# A nanobody against the helices and strands of a bacterial carbonic anhydrase

This site on a bacterial carbonic anhydrase posed a problem of mixed chemistry. Its helices placed charged side chains among small alanines and greasy leucines, while the neighbouring strands and loops offered backbone groups, hydroxyls and carboxylates. A binder had to cover the nonpolar patches without stranding the polar groups between them.

Target sequence: MNEIEQLLENNRKWSERTTKVTPDFFASLAKQQSPKFLWIGCSDSRVPANQIVDLPPGEVFVHRNVANLVVHTDFNCLSVLQFAVDVLKVEHVIVCGHYGCGGINAALQSEPLNLGLVDNWLGHIRDIASKHEKELSKLSGAAKSARLCEINVLEQTENVKRNAIVRNAITRGQKLKIHSWVYSLKNGLVTDLSVD

Starting nanobody: QVQLQESGGGLVQAGGSLRLSCAASGTSIRFKAMGWYRQAPGKQREWVAGIAASGDTFYADFVKGRFTISRDNAKNTVFLQMNSLKPEDTAVYYCNRSVYFGRPSNGPWGKGTQVTVSS

All structures and binding outcomes came from computer models, and none was measured. Numbering ran sequentially along each chain, not by an antibody scheme. Mutations were always in the binder. Residues numbered above 119 belonged to the target, as did Tyr99; all others named here were the binder's.

## The helical face and the strand edge

The first mutant was p.Ala33Leu + p.Tyr100Asp. In CDR1, Ala33 had grazed Thr191 and Asp192, while Tyr100 in CDR3 had lain against Arg147, Ile151 and Leu154. By the model's reckoning, the mutant was a weaker binder than the starting design. Leu33 made only glancing contacts, Asp100 kept just Leu154, and Lys32 lost its salt bridge to Asp196. A carboxylate beside a leucine was plausibly a poor match, although neither mutation was tested alone.

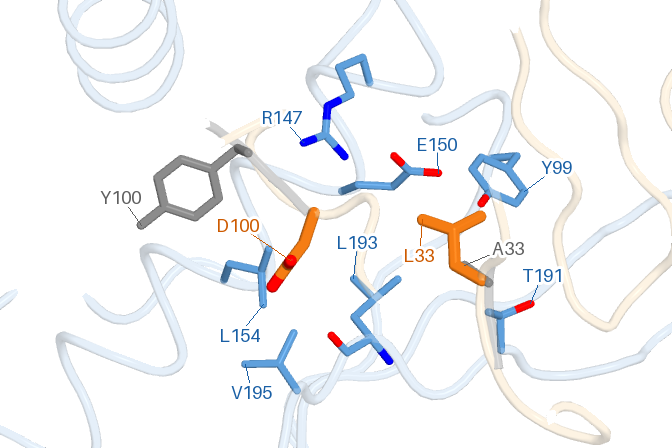
p.Ala33Leu + p.Tyr100Asp near the target's Arg147, Leu154 and Thr191, with old side chains gray, new ones orange and target residues blue. Each close-up shows one of several predicted models, with close polar atoms joined by dashes; the text goes by what most predictions agree on, which may be fewer bonds.

In CDR2, p.Phe58His replaced a ring that rested on Ala142, Ala143 and Ala146. Predicted binding became far worse, and the mutant could not be placed reliably on the target. The alanine patch probably needed a nonpolar cover, having little to offer a polar imidazole.

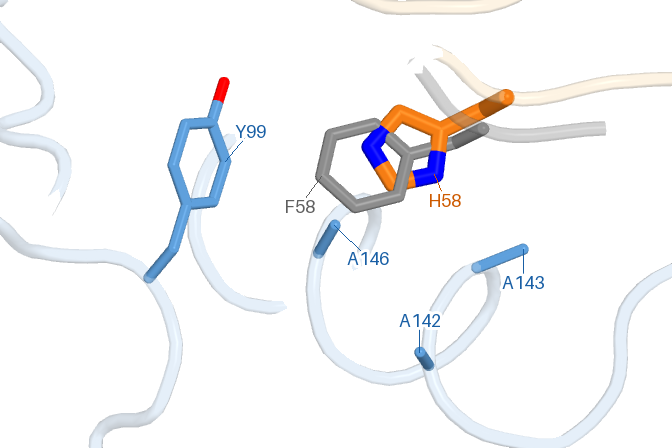
p.Phe58His beside the target's Tyr99, Ala142, Ala143 and Ala146.

The mutation p.Ser54Thr added a methyl group to a residue that touched Leu189 and made a backbone hydrogen bond with Asn187. As a variant of the starting design, it was predicted to bind far more weakly. No dependable binding geometry emerged, perhaps because a branched side chain fitted awkwardly in this turn.

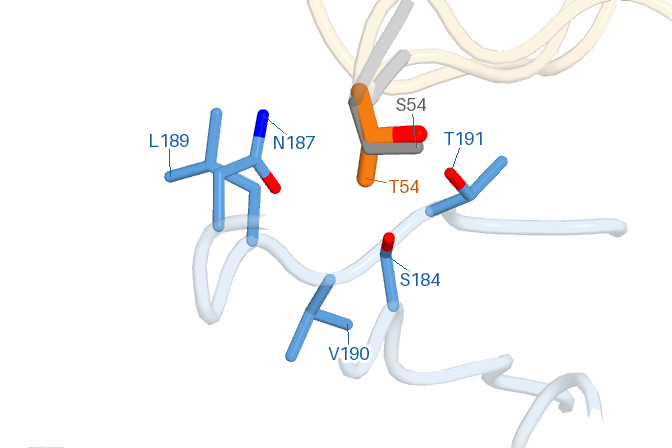
p.Ser54Thr laid onto the earlier pose, near Asn187, Leu189 and Thr191.

Next, p.Tyr100Gly removed the side chain that had met Arg147, Ile151 and Leu154. The model judged this mutant a stronger binder, and it became the best design so far. Gly100 only skimmed the surface, but the binder's Val99 now reached Leu154, and Phe101 settled against Ala143 and Arg147. These gains apparently outweighed the loss of the Lys32–Asp196 salt bridge and of Arg97's packing against Val195. Glycine may have given the loop the freedom to seat its neighbours.

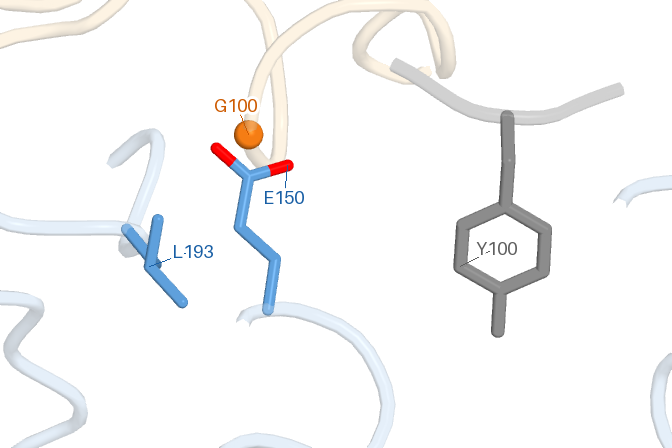
p.Tyr100Gly near Glu150 and Leu193, with the old binder laid onto the new pose.

In p.Ala53Gly + p.Gly55Asp, the outgoing Ala53 had touched Thr191 and made a backbone hydrogen bond with it, and Gly55 had brushed Lys186. Predicted binding improved, and both mutations joined p.Tyr100Gly in the best design so far. Gly53 kept the hydrogen bond, while Asp55 found no lasting partner. Ser54 gained a backbone hydrogen bond with Thr191 and Arg97 regained Val195, although Phe101 lost a backbone hydrogen bond with Arg147. The turn may have fitted the strand better, but the credit could not be divided.

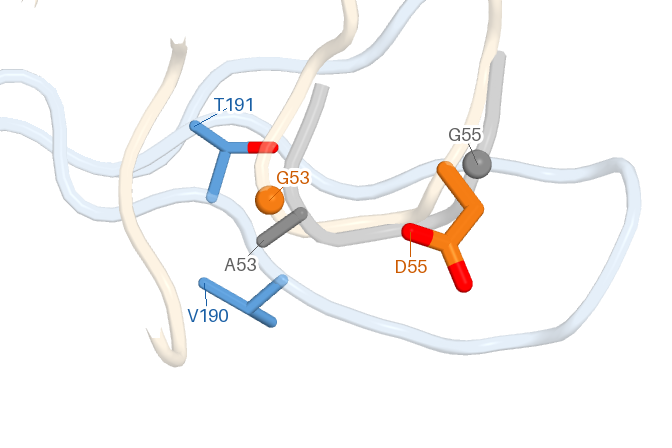
p.Ala53Gly + p.Gly55Asp near Val190 and Thr191.

## CDR3 and the groove beside the target's Tyr99

The mutation p.Ser98Ile enlarged a residue that had only light contact with Leu193 and Val195. Relative to the best design so far, it was a far weaker binder in the model. Ile98 merely grazed Arg147 and Leu193. New contacts appeared elsewhere, but Arg97 lost both its hydrogen bond and its packing with Val195, suggesting that the base of the loop had shifted.

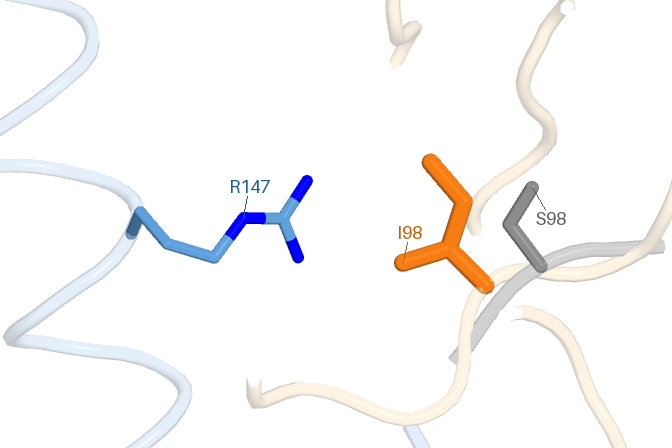
p.Ser98Ile beside Arg147.

With p.Asp56Gln, a carboxylate that lay against the target's Tyr99 and hydrogen-bonded to Ser184 became a longer, neutral amide. By the model's reckoning, this mutant bound more weakly. Gln56 retained both contacts and also touched Lys186. The missing charge may have mattered, since Asp56 had formed a salt bridge with that lysine in the starting design.

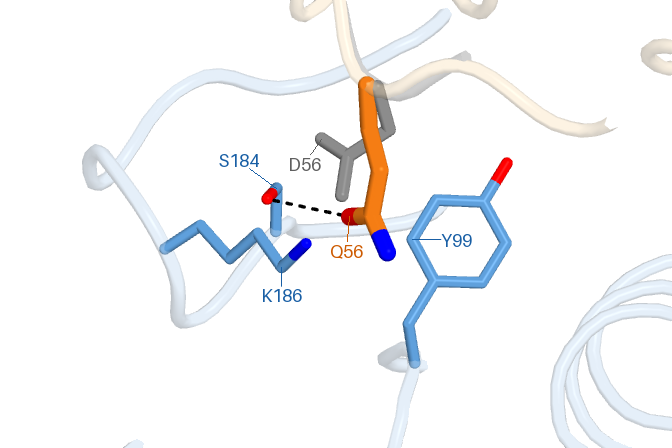
p.Asp56Gln among the target's Tyr99, Ser184 and Lys186.

The mutation p.Phe101Asn removed a ring spread across Ala143, Ala146, Arg147 and Glu150, at a position that also made a backbone hydrogen bond with Glu150. Computed binding fell sharply, and the model settled on no trustworthy arrangement. A small amide presumably could not cover the alanines and the aliphatic stems of the charged residues.

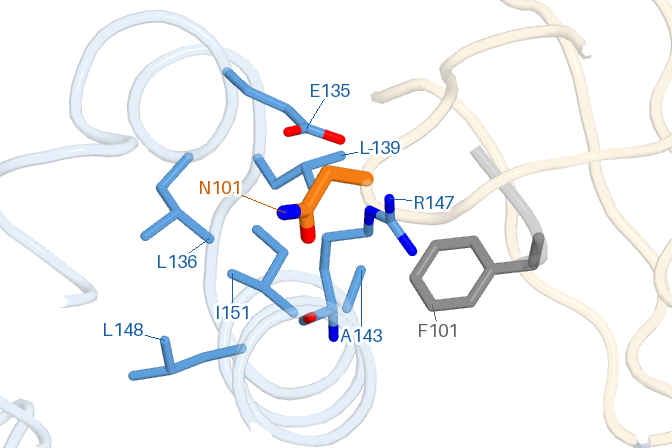
p.Phe101Asn laid onto the earlier pose, near Leu139, Ala143, Arg147 and Ile151.

The pair p.Asp56Leu + p.Val99Asp changed Asp56, the partner of Ser184 and the target's Tyr99, together with the binder's Val99, which touched Leu154 and Val195 and made a backbone hydrogen bond with Arg147. This variant was predicted to be a far weaker binder. Leu56 touched the tyrosine and Lys186 but could not hydrogen-bond to Ser184. Asp99 gained a salt bridge with Arg147 but gave up Val195, and Phe101 left Ala143. Either mismatch in polarity could have outweighed the new ion pair.

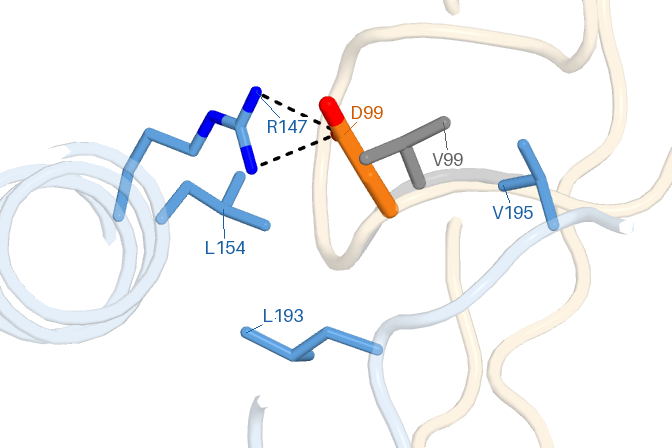
p.Val99Asp among Arg147, Leu154, Leu193 and Val195.

The mutation p.Gly100Ile restored bulk where glycine had skimmed Arg147, Glu150 and Leu193. The model rated it far below the best design so far. Ile100 reached the same residues as the original tyrosine, but the binder's Val99 lost its hydrogen bond with Arg147, Phe101 lost Ala143, and Arg103 lost its hydrogen bond with His132. Filling this position seemed to come at the neighbours' expense.

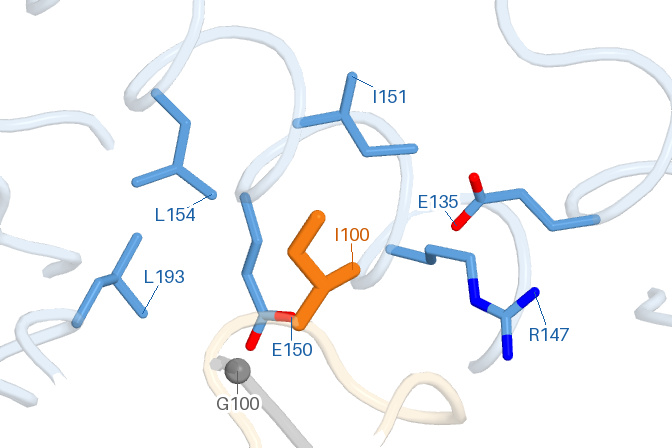
p.Gly100Ile beside Arg147, Ile151 and Leu154.

## The CDR2 turn and the centre of CDR3

With p.Asp56Trp, an indole replaced the carboxylate that met Ser184 and the target's Tyr99. Predicted binding became far worse, with no reliable model of the complex. Together with glutamine and leucine, this suggested a preference for a short, acidic side chain.

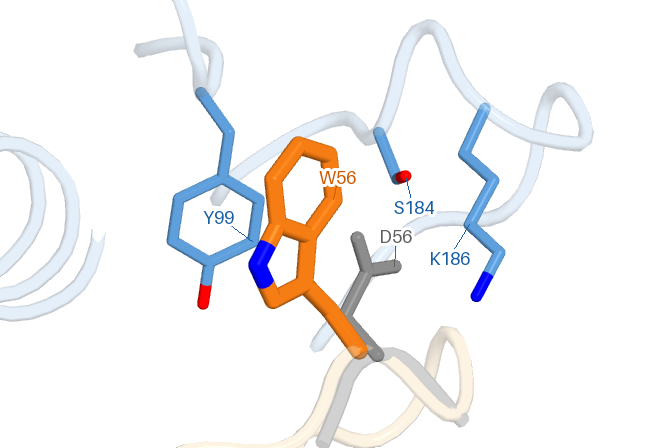
p.Asp56Trp near the target's Tyr99, Ser184 and Lys186.

In p.Ala52Ser + p.Ser54Ile, Ala52 had nestled against the target's Tyr99 and Thr191, while Ser54 had touched Leu189 and made backbone hydrogen bonds with Asn187 and Thr191. The variant was expected to bind far more weakly. Its placement remained uncertain, and either added polarity at 52 or branching at 54 could have been responsible.

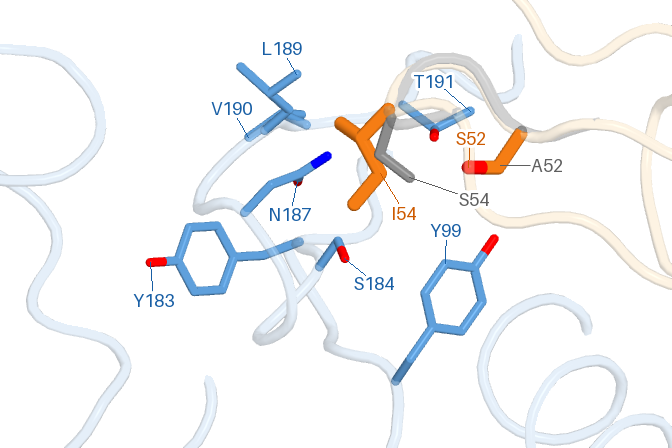
p.Ala52Ser + p.Ser54Ile laid onto the earlier pose, near the target's Tyr99, Asn187, Leu189 and Thr191.

The mutant p.Gly100Ser + p.Phe101Gly altered both the lightly contacting glycine and the ring that covered the helix from Ala143 to Glu150. By the model's reckoning, it was a far weaker binder. Ser100 touched Leu154, Gly101 only brushed Glu135 and Ile151, and the binder's Val99 and Arg103 lost contacts. Removing the ring was a likely cause, though the serine may have contributed.

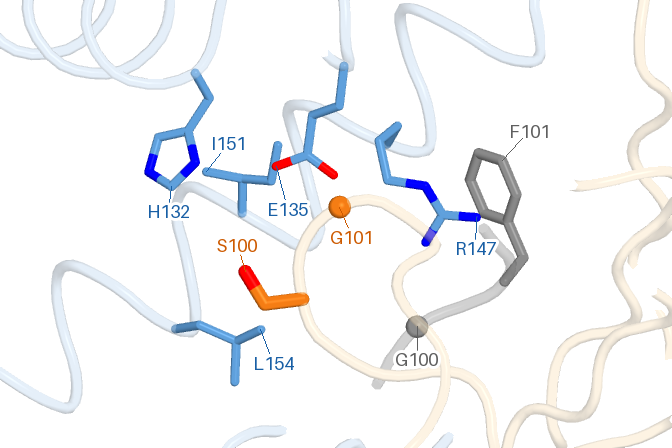
p.Gly100Ser + p.Phe101Gly near Arg147, Ile151 and Leu154, with the old binder laid onto the new pose.

The combination p.Phe31Trp + p.Ser54Thr involved Phe31, whose backbone paired with that of Asp192, and Ser54, which met Asn187, Leu189 and Thr191. Predicted binding worsened. Trp31 kept the pairing and added a backbone hydrogen bond with Thr191. Thr54 touched more of the strands but lost its own hydrogen bond with Thr191. Threonine could thus be accommodated here, though possibly at a cost to the turn's geometry.

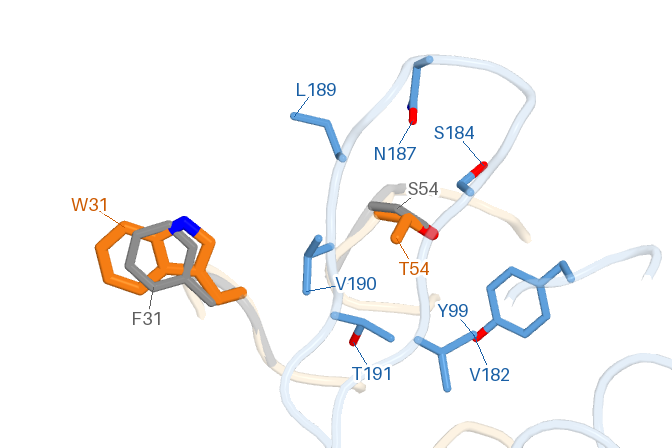
p.Phe31Trp + p.Ser54Thr near Asn187, Leu189, Val190 and Thr191.

## The flanks of CDR3

The mutation p.Ser105Leu enlarged a residue resting against Val195. As a variant of the best design so far, it was a weaker binder in the model. Leu105 kept that contact, but Arg97 and the binder's Val99 both lost hold of Val195, as though the leucine had crowded them out.

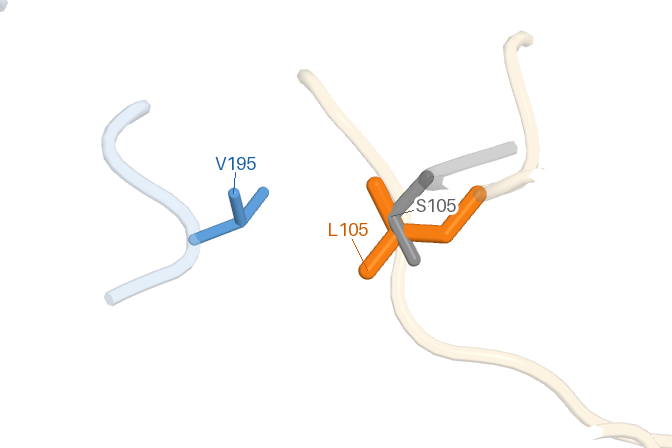
p.Ser105Leu beside Val195.

In p.Arg97Trp + p.Phe101Tyr, Arg97 had touched Val195 and hydrogen-bonded to its backbone, while Phe101 had covered the helix around Ala146. The model judged the mutant a far weaker binder. Trp97 made no persistent contact, and Tyr101 moved to His132 and Ile151. Arg103 no longer lay near the like charge of Arg147, but this relief apparently could not offset two displaced anchors.

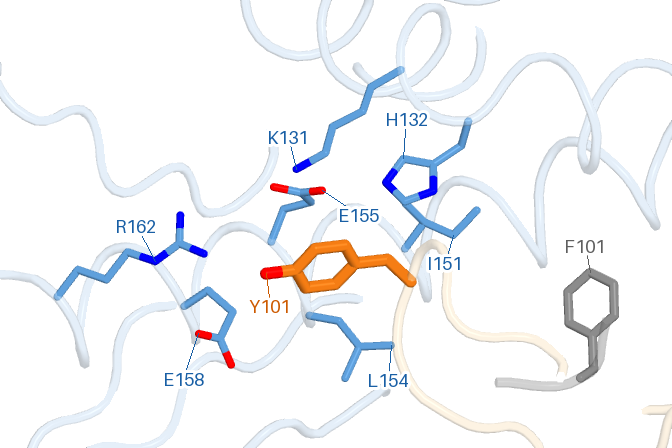
p.Phe101Tyr near His132, Ile151 and Leu154, with the old binder laid onto the new pose.

The mutation p.Ser98Leu again replaced the serine that grazed Leu193 and Val195. Computed binding became far worse. Leu98 made the same faint contacts, so these did not explain the result. Like isoleucine, it may have disturbed the loop's own shape.

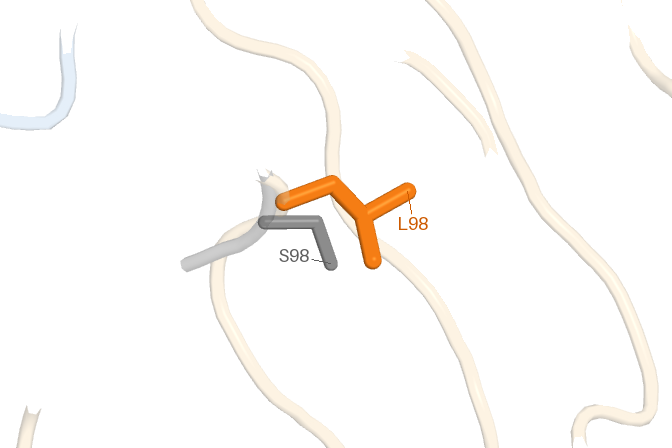
p.Ser98Leu, with no target residue close enough to be drawn.

With p.Gly102Tyr, a ring was added at a position that had no stable contact with the target. The variant was predicted to be a stronger binder and was carried forward. Tyr102 lay against Glu135 and Leu139, probably covering unused surface without displacing Phe101.

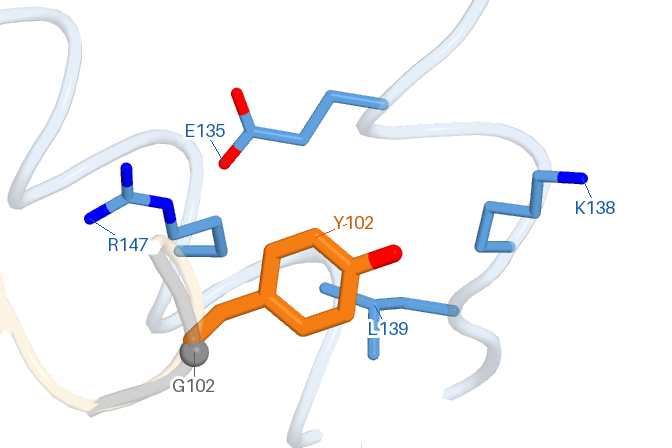
p.Gly102Tyr near Glu135, Lys138, Leu139 and Arg147.

## The whole interface

The best design overall carried p.Ala53Gly + p.Gly55Asp + p.Tyr100Gly + p.Gly102Tyr. It was predicted to bind far better than the starting nanobody, and its interface was modelled with confidence.

Final sequence: QVQLQESGGGLVQAGGSLRLSCAASGTSIRFKAMGWYRQAPGKQREWVAGIAGSDDTFYADFVKGRFTISRDNAKNTVFLQMNSLKPEDTAVYYCNRSVGFYRPSNGPWGKGTQVTVSS

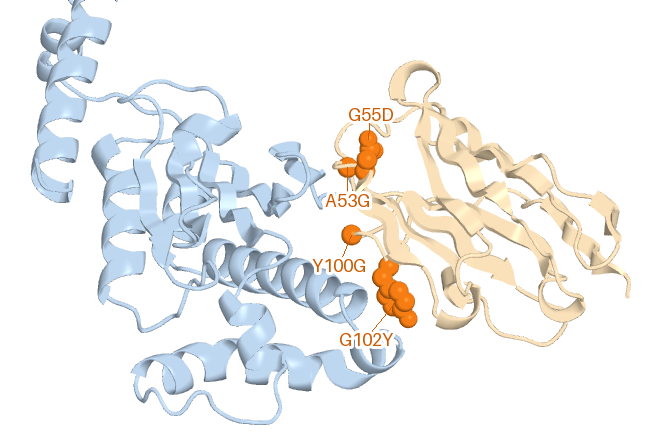
The final complex, with the target pale blue, the binder pale orange and the side chains that differ from the start shown as orange spheres.

On the helical face, the predictions favored phenylalanines at binder positions 58 and 101 over the alanine patch, a flexible glycine at 100, and tyrosine at 102 against Glu135 and Leu139. Along the strands, they favored a compact CDR2 turn with Ser54, backbone hydrogen bonds to Asn187 and Thr191, and Asp56 facing Ser184 and Lys186. Phe31 and Lys32 held Asp192 in the model, while Arg97, the binder's Val99 and a small residue at 105 shared Val195.

The predictions argued against polar replacements for the two phenylalanines, branching at 54, larger neutral residues at 56, and hydrophobic bulk at 98, 100 or 105. They favored a larger side chain only where it reached free surface and left the neighbouring anchors in place.